User: The target is a DUF4178 domain-containing protein from Bacteroidota, possibly just one domain of it: MKEKKRYEILESLPAYGPMYIPVTGDDEPFFSEGFAIRFYQSDGNEWVANFKPGWTNFKGVFDLRDSQNMLVIAGGTCYLMNPDQTKPISVFGSGYVDSISNLDGRLILQDQVDLTIMETNGEYCYSERISWDGMKDLKLENNVVIGLSYDPMNEEDQWVEFTYNIDSKLLTGGSYNRYKIEKKPWWRIG

The starting binder is a 65-residue minibinder: FSEEAEEILSELAGYFSYTQMRLLYGLLKAATPETLDAIFDQFRSKTDRPEVRKLLDDLEAEMKQ

Structure prediction before any mutation:
């Protein structure tokens, strides 16, 4: 048992005790049960957050090495939090499905088409587009993300390898770049 | 769709997945005045990027002219 916790993930909102605080992007009302976390503040107080989720089932809490902040991911929406405050520092995303941490404490966040690289100070950037529609089997070797990206337009070879170096921002491969010439309006049906 | 709407759709195609863009286009093609708001609400919920939300707002305004 760890003696000093900064947070506790809850299975449900508490039925009794102090009222939970909804955490959303723009002070929007949120009354459903989201991702519930009890935070322990530096002054010894505590509060319960109810994070509004995005549209995925990915959730978690990730400490940031170079700050007192943490990243909360609720159903694919990211909340940069300082537990001593009830309002998030920033809110971004809605569709993240997975994450990888590197040895330096940087986070690589995966959505359907690209990556988001979060630095240890909470700043983040987007990669260029990697995939038409999904990525899988991502792994990290020496700050190079390696994985498969989906090509919906090739019925026989749909999963295309890519690498993305999070330092140089160099992308190799990927299904989106497979067709580098001018693209027709592929989104039209009929 | 108007020329302006098609240009906005082309910009949106850089941000949404293949499946999402084909769904958006199909829904808008079959949209009625009664369903249009729901379509845009659905797609605004799939992104928090301000530039993409602005493109969706601009497309909605263009289609409601």
């Amino acid at each position: 048992m760890k003696e000093k916790k900064r947070y506790e993930i809850l299975e449900s909102l508490p039925a009794y005790g102090p009222m939970y605080i909804p955490v959303t992007g723009d002070d929007e009302p949120f009354f459903s049960e989201g991702f519930a976390i009890r935070f322990y503040q530096s002054d010894g107080n505590e509060w319960v957050a109810n994070f509004k989720p995005g549209w995925t089932n990915f959730k978690g809490v990730f400490d940031l090495r170079d700050s007192q902040n943490m990243l909360v991911i609720a159903g694919g929406t990211c909340y940069l939090m300082n537990p001593d405050q009830t309002k998030p520092i920033s809110v971004f995303g809605s569709g993240y499905v997975d994450s990888i941490s590197n040895l330096d404490g940087r986070l690589i966040l995966q959505d359907q088409v690209d990556l988001t690289i979060m630095e240890t100070n909470g700043e983040y950037c987007y990669s260029e587009r990697i995939s038409w529609d999904g990525m899988k089997d991502l792994k990290l070797e020496n700050n190079v993300v390696i994985g498969l990206s989906y090509d919906p337009m090739n019925e026989e070879d749909q999963w295309v390898e890519f690498t993305y170096n999070i330092d140089s921002k160099l992308l190799t491969g990927g299904s989106y770049n497979r067709y580098k010439i001018e693209k027709k309006p592929w989104w039209r049906i009929g | 769709f108007s020329e302006e709407a098609e240009e906005i759709l082309s910009e949106l195609a850089g941000y949404f997945s293949y499946t999402q863009m084909r769904l958006l286009y199909g829904l808008l093609k079959a949209a009625t005045p009664e369903t249009l708001d729901a379509i845009f609400d659905q797609f605004r919920s799939k992104t928090d990027r301000p530039e993409v939300r602005k493109l969706l707002d601009d497309l909605e305004a263009e289609m409601k002219q």

What is the site like?

Expert: It mixes aromatic target residues, including F92, Y126, W186 and W187, with charged ones, including D114, R129, D133 and R188. Every structure and effect on binding here is computed, not measured.

User: Binder G26 grazes target I189, and binder Q42 has no stable contact. What do G26A and Q42M together do to complex formation?

Expert: It is predicted to be favoured, and both swaps enter the parent sequence, meaning the best design so far. The contacts are unchanged and offer no explanation. Alanine may steady helix 2, but neither swap is tested alone.

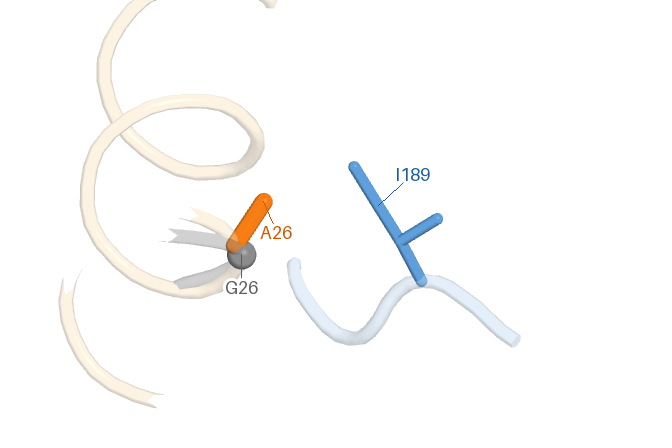
G26A beside target I189, with the old side chain gray, the new one orange and the target blue. Here and below, any dashes link polar atoms that lie close in one sampled model; some don't hold up in repeat predictions, and the text doesn't count them.

User: Binder R22 hydrogen-bonds to the backbone of target W186 and lies against W187 and I189. How would R22E fare?

Expert: Likely worse than the parent sequence, so R22 stays. Glutamate holds none of those contacts, and binder S10, A13 and M21 lose some tryptophan packing. Arginine's length and charge probably suit this aromatic patch.

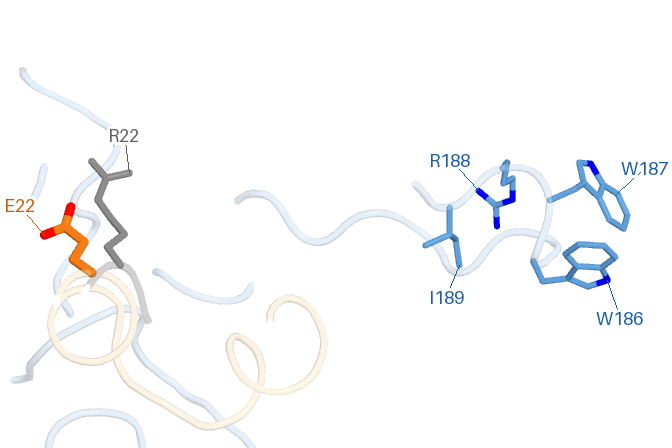
R22E with target W186, W187, R188 and I189.

User: Binder G14 hydrogen-bonds through its backbone to target R129, and binder Y15 brushes target V113 and R129. How do G14M and Y15P alter recognition?

Expert: Recognition is predicted to worsen, and neither is kept. The contacts persist. Proline may strain helix 1, though its effect cannot be separated from methionine's.

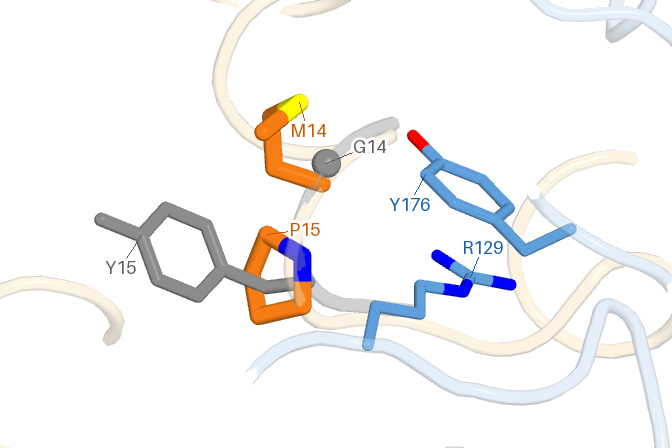
G14M and Y15P with target R129 and Y176.

User: Binder D48 rests on target F92 and G93 and hydrogen-bonds to the G93 backbone. Predict the effect of D48T on complex formation.

Expert: It is predicted to be favoured, so T48 joins the parent sequence. Threonine makes the same contacts; perhaps a neutral, branched side chain suits this loop beside an aromatic ring.

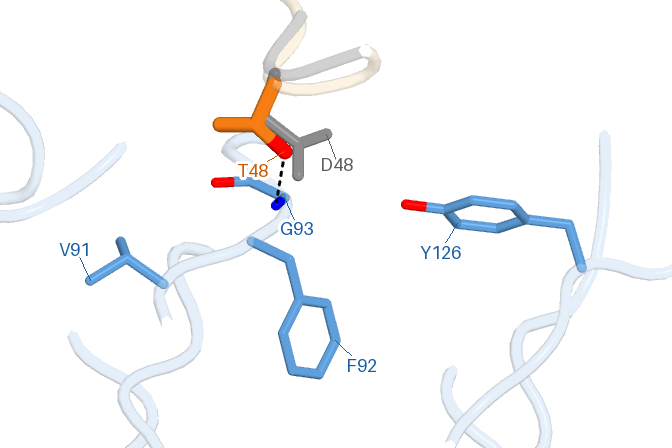
D48T with target V91, F92, G93 and Y126.

User: Binder E6 forms a salt bridge with target R188, binder M21 touches target W186 and W187, and binder Y25 touches W187 and R188. How would a mutant with E6R, M21E and Y25F fare?

Expert: Likely far worse, and all three are dropped. The salt bridge disappears, E21 only skims the tryptophans, and F25 sits against W186 and W187. Binder S10 and A13 also lose packing. Repulsion from R188 and a charge against the tryptophans are plausible causes, but no swap is isolated.

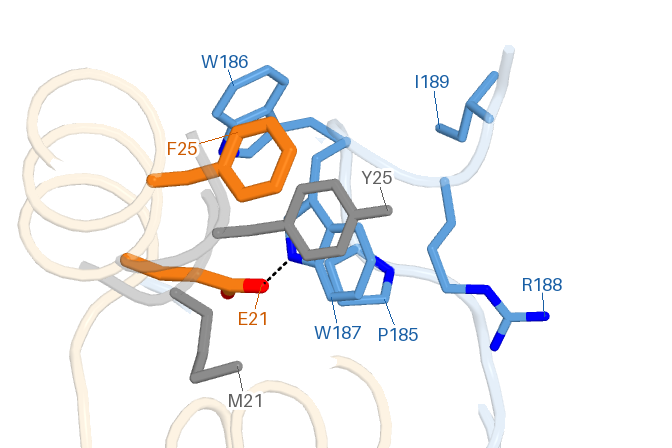
Y25F and M21E with target P185 through I189.

User: Binder F16, in a loop, hydrogen-bonds through its backbone to target R129. How does F16W alter recognition?

Expert: Modelled recognition worsens, so F16 stays. The bond survives, but binder S45 loses its bond to target S94, and binder T48 its packing against G93. The larger ring may shift the binder's own fold.

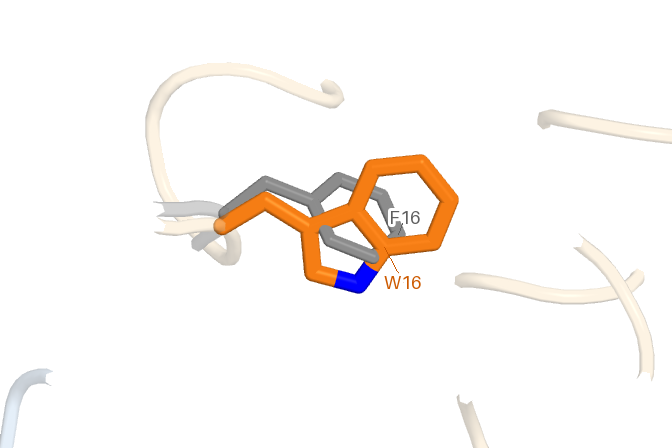
F16W, with no target residue near enough to draw.

User: Binder G14 has only its backbone bond to target R129. What does G14E do to complex formation?

Expert: It is predicted to be favoured, and E14 is carried forward. It keeps that bond and adds a hydrogen bond to target Y176, while binder S45 gains a backbone bond to target W55. A negative charge near R129 may also help.

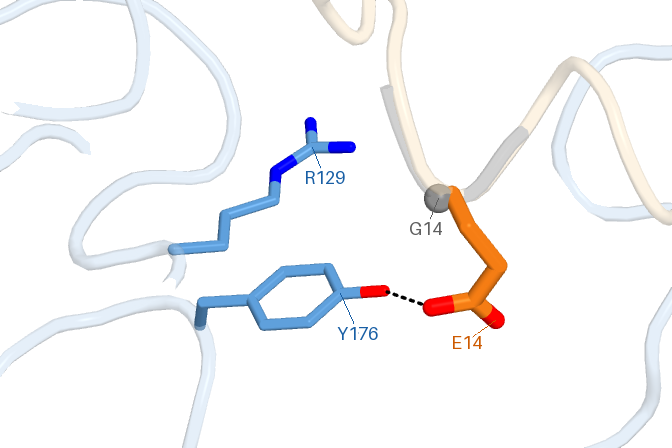
G14E with target R129 and Y176.

User: Binder L9, in helix 1, leans on target W187. Were the binder to carry L9M, how would it do?

Expert: Likely worse, leaving the parent sequence unchanged. M9 still meets W187 and binder Y25 picks up target I189, but binder S10 and A13 lose W187, and binder M42 loses a contact with target W55. Those losses may outweigh the gain.

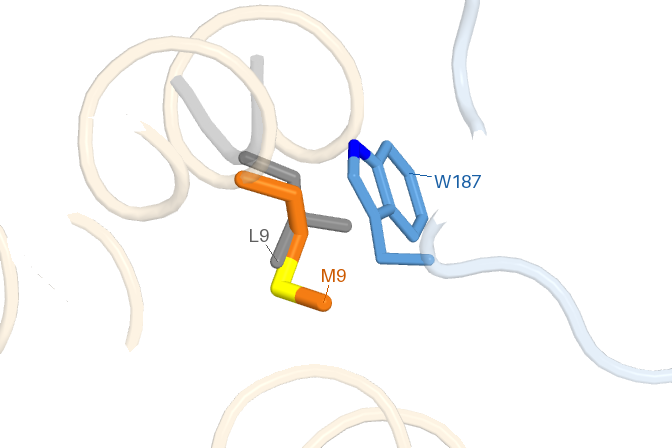
L9M with target W187.

User: Binder E14 bonds to target R129 and Y176, and binder K29 grazes target I189. How do E14H and K29Q change recognition?

Expert: It is expected to worsen, and both are discarded. H14 keeps both bonds and Q29 still grazes I189. Binder R22 gains a bond to the target R188 backbone, while binder S45 loses its backbone bond to W55. Losing glutamate's charge could matter, but so could K29Q.

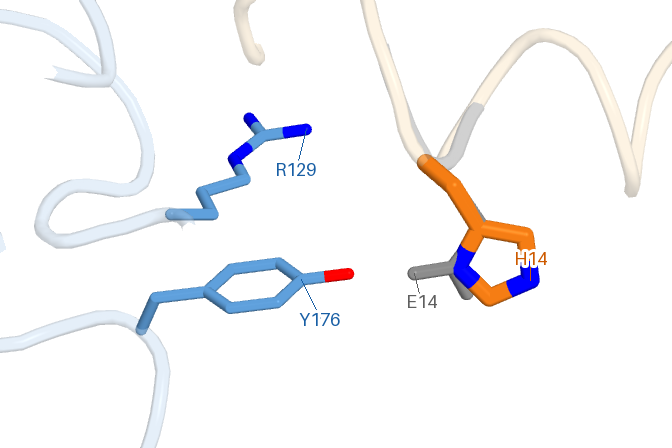
E14H with target R129 and Y176.

User: Starting from those same E14 bonds, predict the effect of E14V on complex formation.

Expert: It is predicted to be disfavoured, so E14 remains. Valine keeps the backbone bond to target R129, but its nonpolar side chain cannot hydrogen-bond to Y176, which probably contributes.

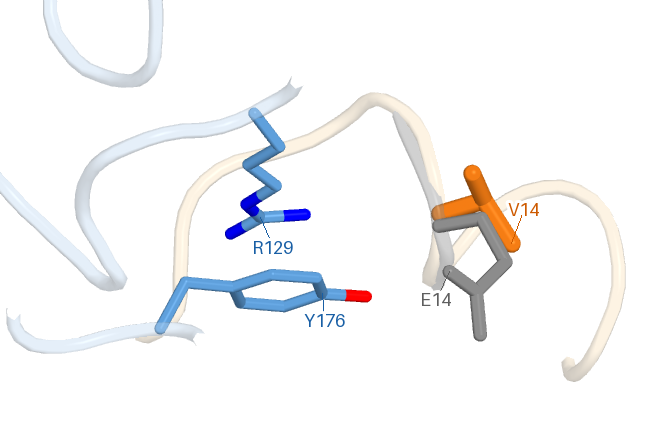
E14V with target R129 and Y176.

User: Binder S45, in helix 3, nestles against target W55, hydrogen-bonds to it, and makes backbone bonds to W55 and S94. How would S45T fare?

Expert: Likely worse than the parent sequence, which keeps serine. T45 retains only the S94 bond, and binder M42 and K46 also come off W55. The extra methyl group may crowd that ring.

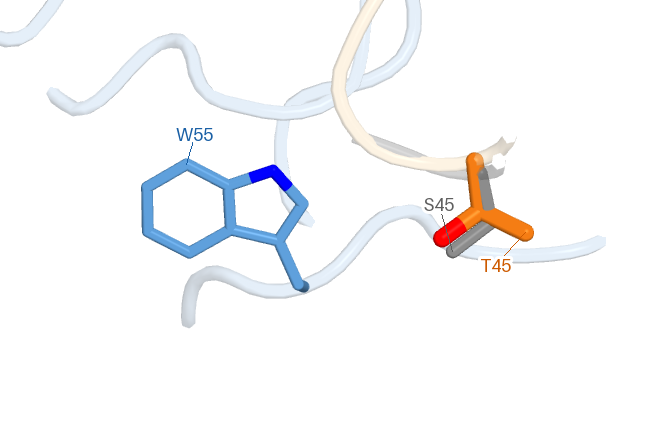
S45T with target W55.

User: Binder R49, in a loop, forms a salt bridge with target D114 and lies against Y126. How does R49D alter recognition?

Expert: Predicted recognition worsens sharply, so R49 stays. Aspartate has no stable contact and is probably repelled by D114. Binder K46 and T48 find new contacts, but binder E14 loses target Y176, and binder M42 and S45 lose contacts with W55.

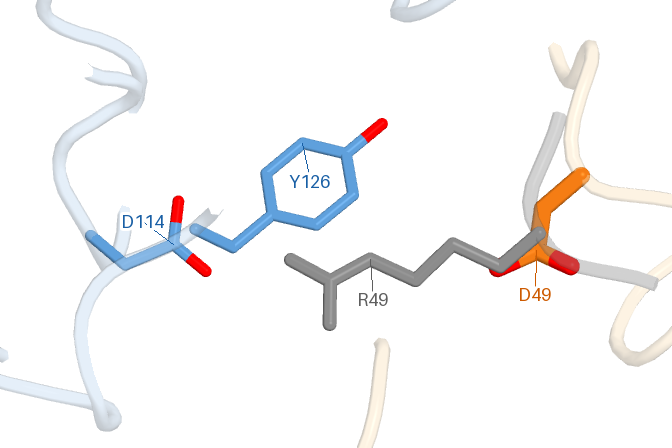
R49D with target D114 and Y126.

User: Binder T48 contacts target F92 and G93, next to R49 on target D114 and Y126. What do T48Y and R49A do to complex formation?

Expert: It is predicted to be strongly disfavoured, and neither is kept. Y48 moves onto target G25, T77 and V91, A49 holds nothing steadily, and binder M42 and S45 again lose W55 contacts. As with R49D, the missing salt bridge is a likely cause, though tyrosine may contribute.

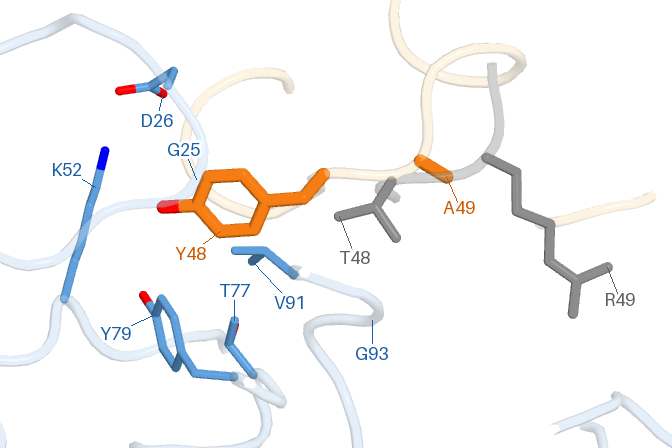
T48Y and R49A with target residues including G25, T77, V91 and G93.

User: Binder R22 now rests on target W187 and I189. How would R22Q compare?

Expert: Likely worse, so arginine remains. Glutamine keeps both contacts, yet binder M42 and S45 lose contacts with target W55. Local packing does not explain this, but together with R22E it suggests that positive charge or reach matters here.

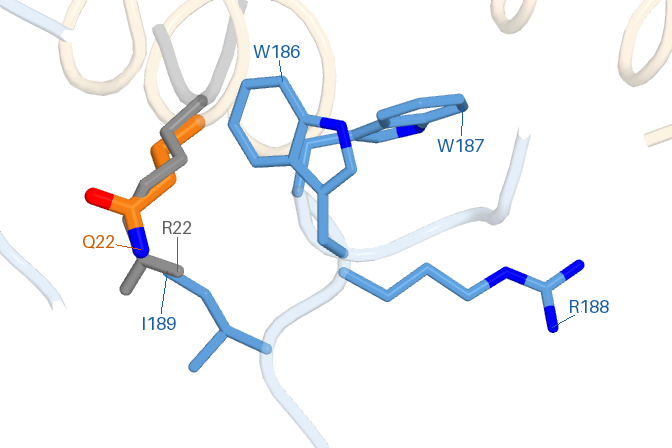
R22Q with target W186, W187, R188 and I189.

User: Binder L9 touches target W187, binder K46 touches target W55 and bonds through its backbone to S94, and binder R53 has no stable contact. How do L9M, K46M and R53L alter recognition?

Expert: Recognition is predicted to improve, and all three are kept. Their contacts are unchanged, while binder S10 loses W187. Since L9M alone does worse, the gain presumably involves K46M, R53L or their interplay with it. Methionine may suit the W55 ring better than lysine.

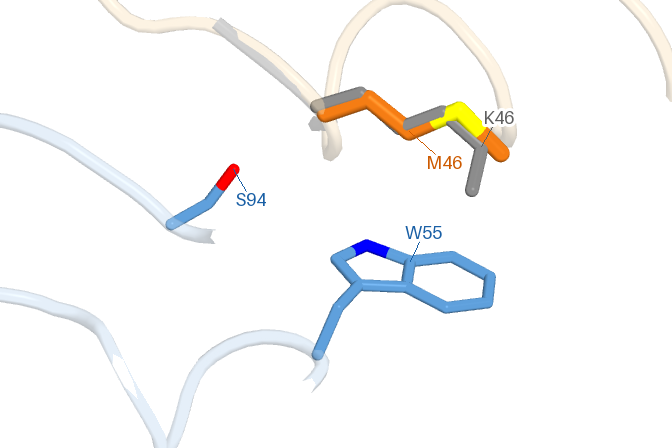
K46M with target W55 and S94.

User: Which design is best overall?

Expert: The one carrying L9M, G14E, G26A, Q42M, K46M, D48T and R53L: FSEEAEEIMSELAEYFSYTQMRLLYALLKAATPETLDAIFDMFRSMTTRPEVLKLLDDLEAEMKQ

It is predicted to be far better than the start, with a confidently modelled interface.

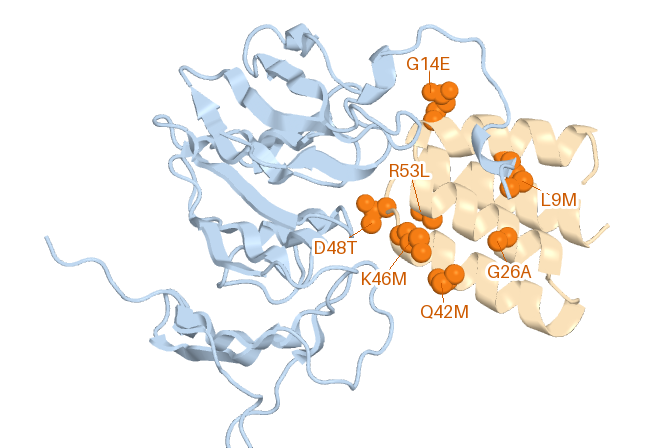
The final complex, with the target pale blue, the binder pale orange and side chains that differ from the start as orange spheres.

User: What does this target want from a binder?

Expert: The predictions favour arginine at binder position 49 against target D114 and Y126, glutamate at 14 near target R129 and Y176, and threonine at 48 on target F92 and G93. Target W55 appears to prefer a small serine at 45, flanked in the best design by M42 and M46.

The target's W186 and W187 patch is covered by binder M9, A13, M21, R22 and Y25, with binder E6 pairing with target R188. Binder S17, Y18 and T19 hold the target around W132 and D133, though no swap tests them.

The predictions argue against replacing R22 or R49, enlarging F16 or S45, and putting valine at 14. Proline at 15, positive charge at 6 and negative charge at 21 also look risky, but that evidence comes only from combined swaps.